The target is an HPt domain-containing protein from a Gammaproteobacteria bacterium.

Target sequence: MNDEWGVFDLARYTENFAALDGAAQCEIWTHLQVALTEALSSFENQGLQSNMQTAHQLASALGSIGLIRAGLYFQWIEREAQIPPYASPPNQVIEGLLLRLPVLQKELLRLP

Starting nanobody, numbered sequentially along the chain: EVQLVESGGGLVQAGGSLRLSCVASGITLRNYVLAWYRQPPGNERDWVATIFRSRTDYADSVKGRFTVSRDNAKNTLYLQMNSLEPEDTATYYCWDFPSQIWGQGTLVTVSS

A model of the two together, with the target as the first chain:
């Protein structure tokens, strides 16, 4: 994968979620997709200041699932109320993450 | 209830082209992450391509030969496959990430 925001930490995911059964893991990924889609709409329709809680929630969810750089991106937004220097705007970051979700599915190939 | 129906598969000579279709019912496709997977005989399902809004991504093995697209008015996802190779022989599935719904698949056989 060629997007720095989609870098996946399998060890972090394994620590938090790999002991769950396959249905529970699928639910976690489904909830992430829903959260990203809702956040995309929010960032597209409202300014950065109105999305600080959204950024907080994404930072937590992305970090815990193993998308560490994406989590740090939204943590920066939450903290600084600005896009990180030289970084893409939030809608582009979220779109890239959404495109990457099926590729990450390979980490779930052993699931039901 | 979401249903996905693939069609357009068949027997084709190497170097040929096919266009696969996936018609969705029960949902509209415009804001969902959609993907094509394929399952070669006796092997696991492999990711082929993803589309979200206007953005696409492809497995390295199909880049430059396959194009994913969608027609929101017809609620249909397409996979245009050009320069087909025997290694592309597989059952092709469309897939909706949020609902975890697979279609029944359409068989593509590429003869040498």
């Amino acid at each position: 994968m060629n997007d720095e925001w989609g870098v996946f930490d399998l060890a972090r995911y394994t620590e938090n979620f790999a002991a769950l059964d396959g249905a529970a893991q699928c639910e976690i990924w489904t909830h992430l997709q829903v959260a990203l889609t809702e956040a995309l709409s929010s960032f597209e329709n409202q300014g950065l200041q109105s999305n600080m809680q959204t950024a907080h929630q994404l930072a937590s969810a992305l970090g815990s699932i193993g998308l560490i750089r994406a989590g740090l991106y939204f943590q920066w937004i939450e903290r600084e109320a600005q896009i990180p220097p030289y970084a893409s705007p939030p809608n582009q970051v979220i779109e890239g993450l959404l495109l990457r979700l099926p590729v990450l599915q390979k980490e779930l190939l052993r699931l039901p | 209830e979401v249903q996905l129906v693939e069609s357009g598969g068949g027997l084709v000579q190497a170097g040929g082209s096919l266009r696969l279709s996936c018609v969705a019912s029960g949902i509209t496709l415009r804001n969902y992450v959609l993907a094509w997977y394929r399952q070669p005989p006796g092997n696991e399902r492999d990711w082929v391509a993803t589309i979200f809004r206007s953005r696409t991504d492809y497995a390295d093995s199909v880049k430059g030969r396959f194009t994913v697209s969608r027609d929101n008015a017809k609620n249909t996802l397409y996979l245009q496959m050009n320069s087909l190779e025997p290694e592309d022989t597989a059952t092709y599935y469309c897939w909706d990430f949020p609902s975890q719904i697979w279609g029944q698949g359409t068989l593509v056989t590429v003869s040498s």

All structures and binding effects here are predicted by computation, and none has been measured.

## Variant 1

Problem: What does S54D+P98K, in CDR2 and CDR3, do to the starting binder?

Solution: The predicted effect is large and positive, and this becomes the working design. Binder Pro98 lay against target Gln33, whereas Lys98 reaches Val34. Position 54 makes no lasting contact either way. Binder Arg45 gains a backbone hydrogen bond to target Lys106, and binder Phe52 trades target Leu99 for Thr37. Removing proline may let CDR3 settle better, but neither mutation is tested alone.

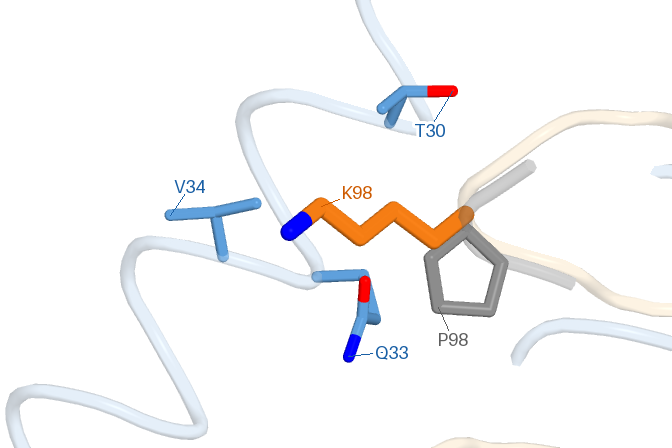
P98K near target Thr30, Gln33 and Val34, with the old side chain gray, the new one orange and target residues blue. The close-ups each come from a single predicted structure, whose polar contacts are dashed; a bond that most other predictions lack is treated as absent in the text.

## Variant 2

Problem: How does N31G+Y32R, in CDR1, compare with the working design?

Solution: Its predicted effect is positive, so both mutations are kept. Binder Asn31 only grazed target Gln33 and Thr37, and Gly31, Tyr32 and Arg32 have no steady partner. Farther away, target Arg110 gains a backbone hydrogen bond from binder Arg45 and a salt bridge with Asp46, while binder Trp95 loses packing on target Pro102. Any benefit seems indirect.

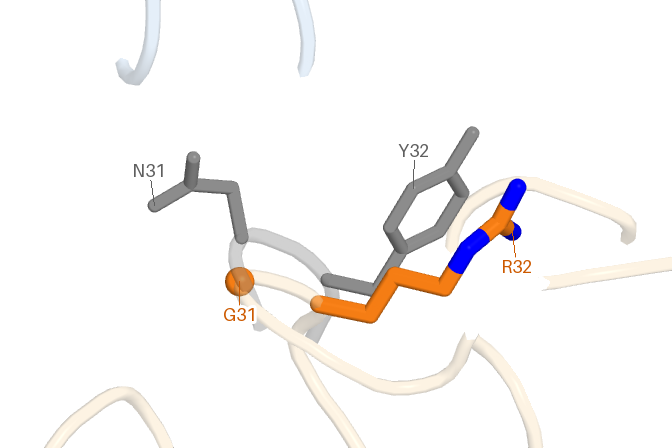
N31G+Y32R, with no target residue near enough to draw.

## Variant 3

Problem: What follows from A35I+F97M, in CDR1 and CDR3?

Solution: The predicted effect is strongly negative, and the working design stands. Binder Ala35 rested on target Pro102, and Phe97 on target Trp29, Gln33, Leu101, Pro102 and Gln105. The variant has no reliable placement. Isoleucine may crowd a tight spot, and flexible methionine may replace a flat ring poorly.

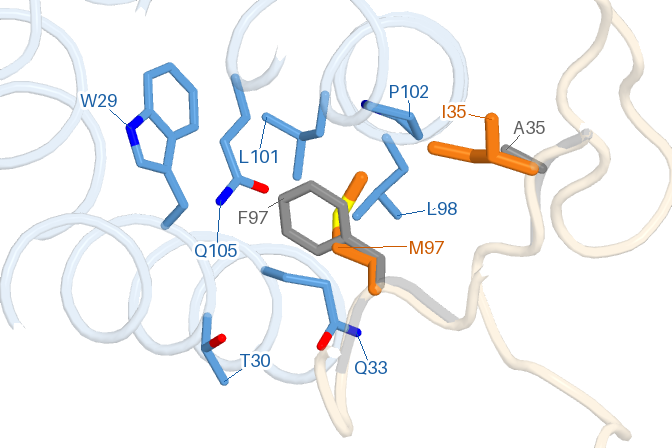
A35I+F97M laid onto the earlier pose, near target Trp29, Leu101 and Pro102.

## Variant 4

Problem: How does R55Y+D57W+F97H, in CDR2 and CDR3, fare?

Solution: It is set aside, with a large negative predicted effect. Binder Arg55 formed a salt bridge with target Glu95 and leaned on Leu99, while binder Asp57 only brushed the target. No convincing complex emerges. Tyrosine cannot supply the charge, and histidine is probably too polar for the largely hydrophobic site of binder Phe97.

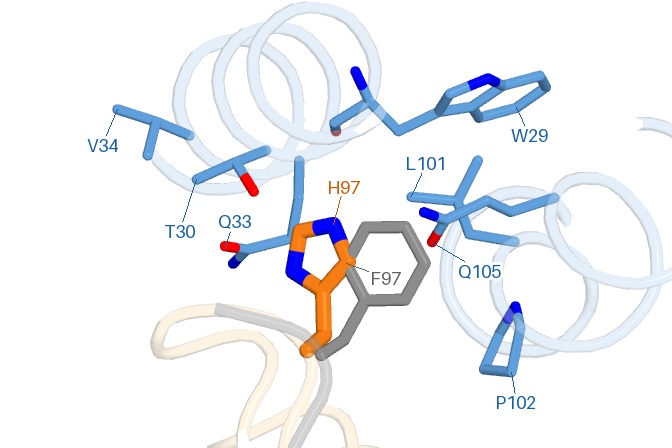
F97H laid onto the earlier pose, near target Trp29, Leu101 and Pro102.

## Variant 5

Problem: What happens with A35V+F52S, in CDR1 and CDR2?

Solution: The prediction is sharply negative, so neither mutation stays. Binder Phe52 covered target Leu40, Glu95, Leu98 and Leu99. The new arrangement is uncertain, but serine would leave that greasy patch exposed, and valine may be too bulky where binder Ala35 met target Pro102.

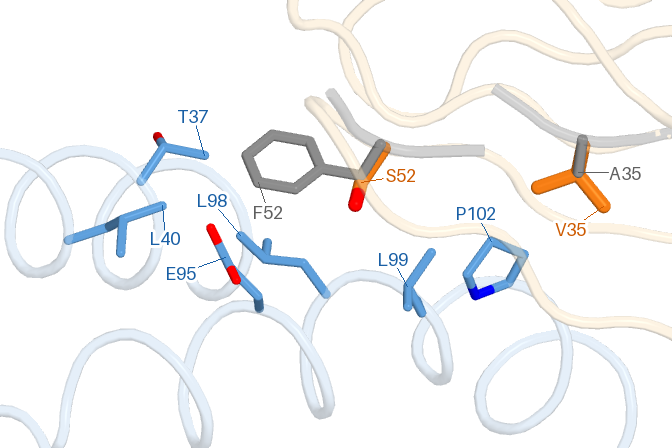
A35V+F52S laid onto the earlier pose, near target Leu40, Leu98, Leu99 and Pro102.

## Variant 6

Problem: What is the effect of T50V+R55K+Q100F, in CDR2 and CDR3?

Solution: Predicted to be strongly negative, it leaves the working design unchanged. Binder Thr50 hydrogen-bonded to the backbone of target Leu99, and binder Gln100 to target Gln105. Valine and phenylalanine side chains can make neither bond, which may explain why no dependable pose is found. Lys55 keeps the charge that paired with target Glu95, though with a shorter reach.

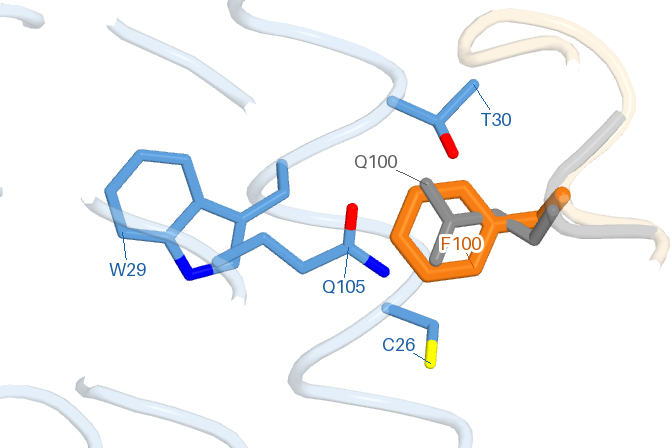
Q100F near target Cys26, Trp29 and Gln105.

## Variant 7

Problem: What does T56F+Y58L+W95R, in CDR2 and CDR3, bring?

Solution: A positive effect is predicted, and this becomes the working design. Binder Trp95 only skimmed target Pro102 and Gln105, whereas Arg95 hydrogen-bonds to Gln105. Binder position 56 still grazes target Leu99, and 58 has no steady contact. Both links to target Arg110 disappear, as does binder Tyr37's packing on target Pro102. The new bond is a plausible cause, though the three mutations are not separated.

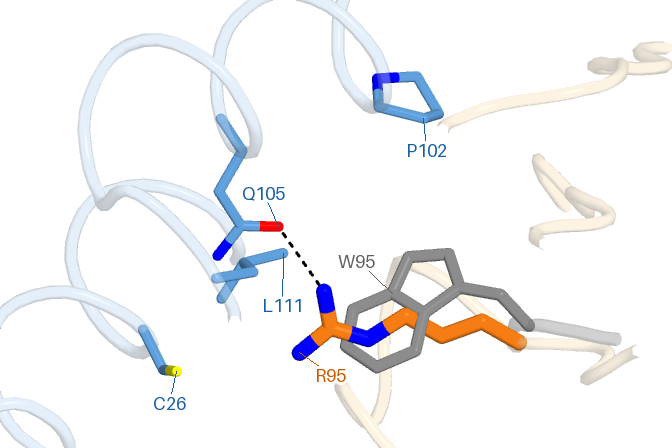
W95R near target Pro102, Gln105 and Leu111.

## Variant 8

Problem: How does the binder respond to T50Q+R55K+F56W, all in CDR2?

Solution: The predicted effect is heavily negative, and the variant is dropped. Binder Thr50 fitted against target Leu99 and Pro102, while binder Arg55 bonded to both target Glu95 and the Gln92 backbone. Binder Phe56 was peripheral. The variant cannot be placed with confidence. Glutamine may be too long, and lysine lacks arginine's broad hydrogen-bonding tip.

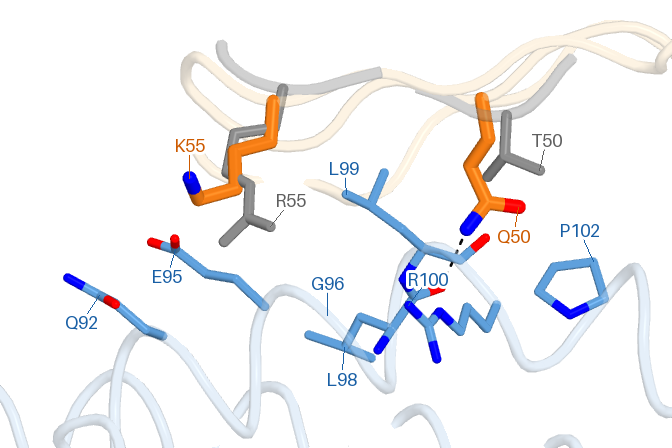
T50Q+R55K near target Gln92, Glu95, Leu99 and Pro102.

## Variant 9

Problem: What comes of I51W+R95N+F97M, in CDR2 and CDR3?

Solution: This set has a large negative predicted effect and is not kept. Binder Asn95, perhaps too short, loses the bond to target Gln105. Met97 no longer reaches target Trp29 or Gln105, and Trp51 merely brushes target Leu99, as isoleucine did. Binder Val33 and Tyr37 lose contacts with target Pro102, and a new salt bridge from binder Asp46 to target Lys106 apparently cannot compensate.

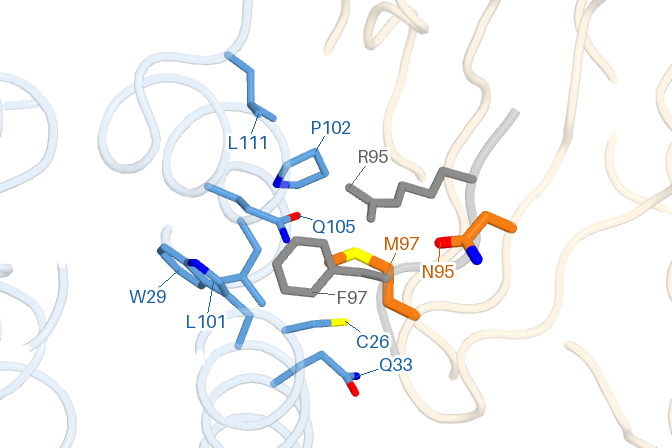
R95N+F97M near target Trp29, Pro102 and Gln105.

## Variant 10

Problem: Where does R53I+Q100D, in CDR2 and CDR3, lead?

Solution: The working design stays, since the predicted effect is strongly negative. Binder Arg53 lay on target Leu40 and formed salt bridges with Glu44 and Glu95. The binder now sits differently, with Ile53 on target Ala35 and Ala61, and Asp100 near the like charge of target Glu15. Losing the salt bridges may have released the original pose.

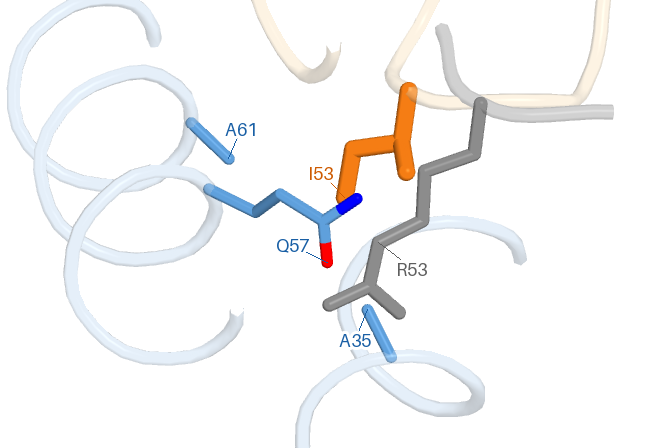
R53I near target Ala35, Gln57 and Ala61, with the old binder laid onto the new pose.

## Variant 11

Problem: What does F52Q+R55T do in CDR2?

Solution: Its predicted effect is large and negative, so it is discarded. No trustworthy pose remains. Polar glutamine probably covers the target's leucines less well than binder Phe52, and short, neutral threonine cannot reproduce binder Arg55's salt bridge to target Glu95.

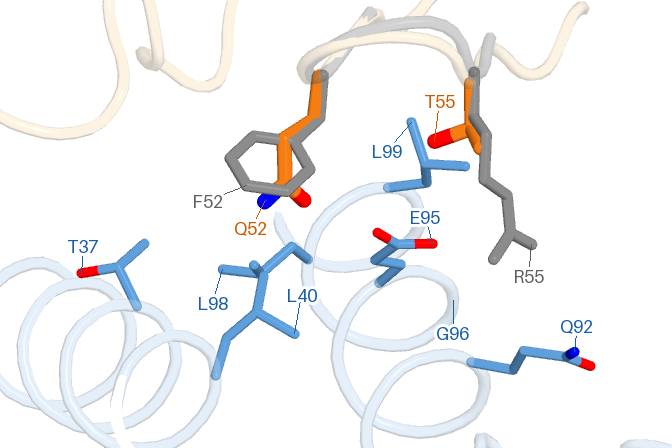
F52Q+R55T laid onto the earlier pose, near target Leu40, Glu95, Leu98 and Leu99.

## Variant 12

Problem: How does T50V+R55K+D57S, within CDR2, turn out?

Solution: The predicted effect is decidedly negative and large, and nothing carries forward. The placement is unresolved. Binder Asp57 hardly met the target, so suspicion falls on Thr50 and Arg55, which bonded to the target backbone at Leu99 and Gln92. Matching size or charge may not preserve such directional bonds.

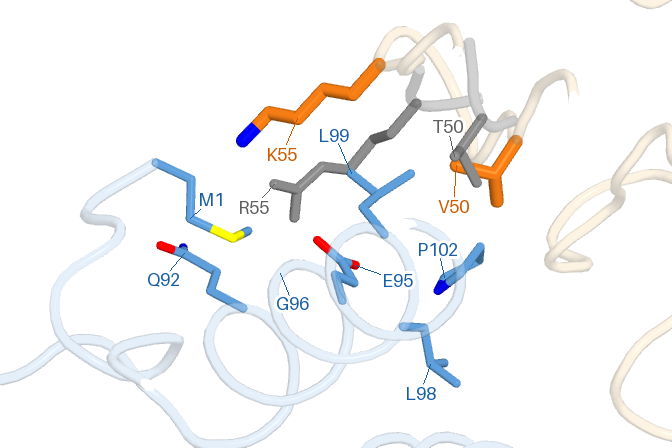
T50V+R55K near target Gln92, Glu95 and Leu99.

## Variant 13

Problem: What results from R55Y+F97M, in CDR2 and CDR3?

Solution: A strongly negative predicted effect rules the pair out. Binder Tyr55 still lies against target Glu95 and Leu99, but lacks the salt bridge and the bond to Gln92. Binder Met97 retains only target Pro102. Extra packing by binder Tyr37, Trp47 and Lys98 does not seem to offset these losses.

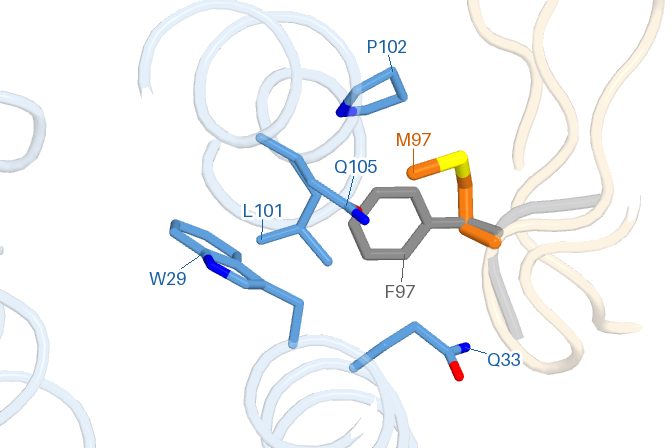
F97M near target Trp29, Leu101 and Pro102.

## Variant 14

Problem: What is predicted for V33N+R95E, in CDR1 and CDR3?

Solution: The effect is predicted to be very negative, and the working design holds. Binder Val33 nestled against target Leu98 and Pro102, a hydrophobic setting likely to disfavor asparagine. Glutamate cannot donate a hydrogen bond to target Gln105 as binder Arg95 can. Without a credible pose, both explanations remain tentative.

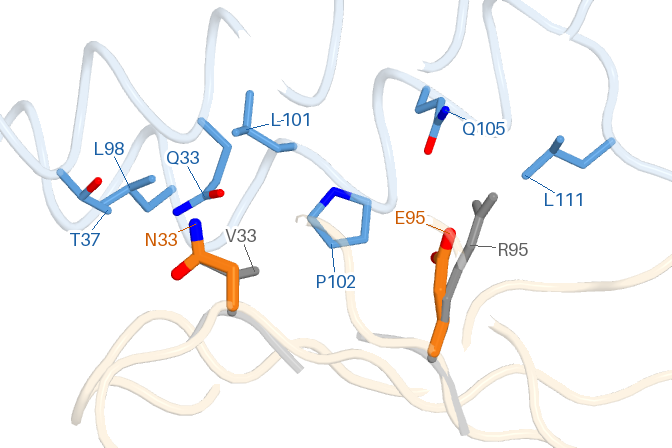
V33N+R95E laid onto the earlier pose, near target Leu98, Pro102 and Gln105.

## Variant 15

Problem: How does F56Q+F97Y, in CDR2 and CDR3, compare?

Solution: With a large negative predicted effect, it is not adopted. Binder Gln56 grazes target Leu99 as phenylalanine did. Binder Tyr97 gains a hydrogen bond to target Gln105 but loses Trp29, and binder Phe52 leaves target Thr37. The hydroxyl may displace the ring, although these modest changes hardly explain so large a drop.

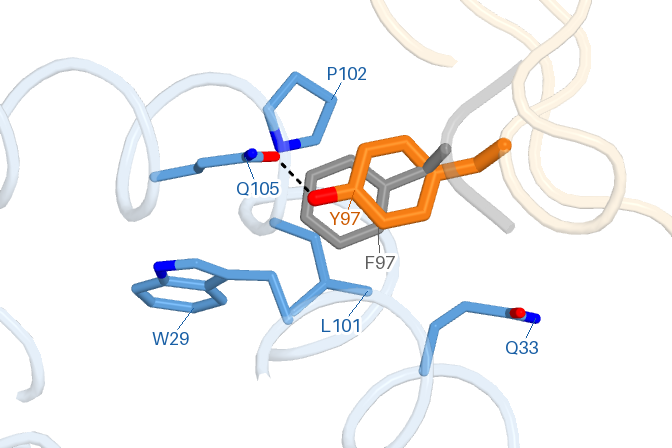
F97Y near target Trp29, Pro102 and Gln105.

## Variant 16

Problem: What does R55Y+R95D, in CDR2 and CDR3, change?

Solution: The predicted effect is strongly negative, and both arginines stay. Binder Tyr55 hydrogen-bonds to target Glu95, but the salt bridge and the bond to Gln92 are gone. Binder Asp95 has no lasting contact, and Phe52 loses target Thr37 and Leu99. A neutral bond may be a poor substitute for a charge pair.

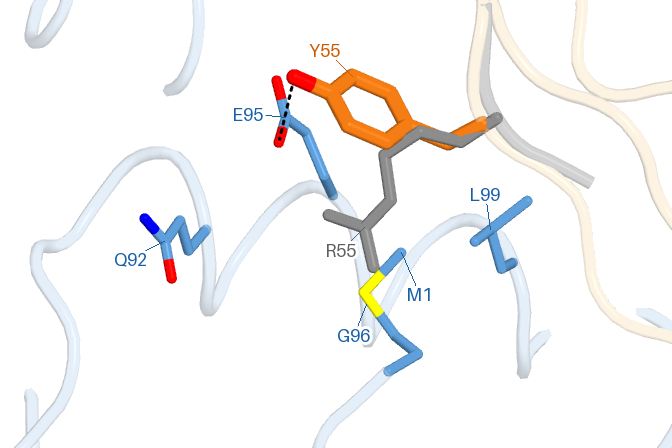
R55Y near target Gln92, Glu95 and Leu99.

## What the predictions favor

Variant 7 is the best overall, carrying N31G+Y32R+S54D+T56F+Y58L+W95R+P98K. Its interface is modelled with confidence, and its predicted gain over the start is large.

Final sequence: EVQLVESGGGLVQAGGSLRLSCVASGITLRGRVLAWYRQPPGNERDWVATIFRDRFDLADSVKGRFTVSRDNAKNTLYLQMNSLEPEDTATYYCRDFKSQIWGQGTLVTVSS

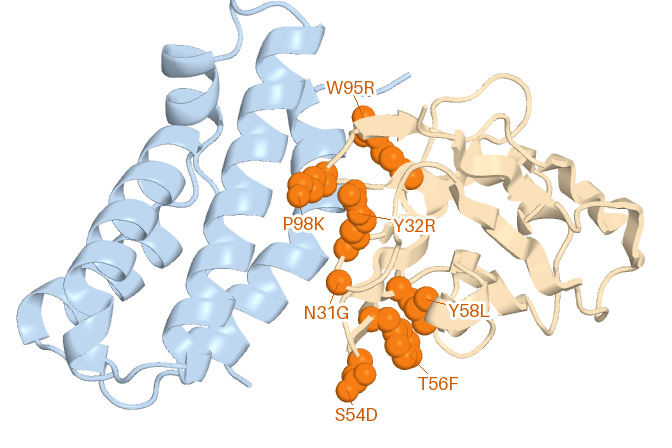
The final complex, with the target pale blue, the binder pale orange and side chains that differ from the start as orange spheres.

The predictions favor hydrophobic cover for the target's helical face: binder Phe52 over target Leu40, Leu98 and Leu99, and binder Phe97 against target Trp29, Leu101 and Pro102. Small binder side chains, Val33 and Ala35, suit the space around target Pro102.

Polar contacts frame this core. Target Glu44 and Glu95 favor the positive charge of binder Arg53 and Arg55. Binder Tyr37, Thr50 and Arg55 bond to the target backbone, while binder Arg95 and Gln100 bond to target Gln105.

Since mutations always come in groups, each single preference is an inference. The predictions leave most freedom at peripheral binder positions such as 31, 32, 54 and 58. They argue against replacing either core phenylalanine or Thr50, enlarging Ala35, exchanging the CDR2 arginines even for lysine, or putting acidic side chains opposite target Gln105.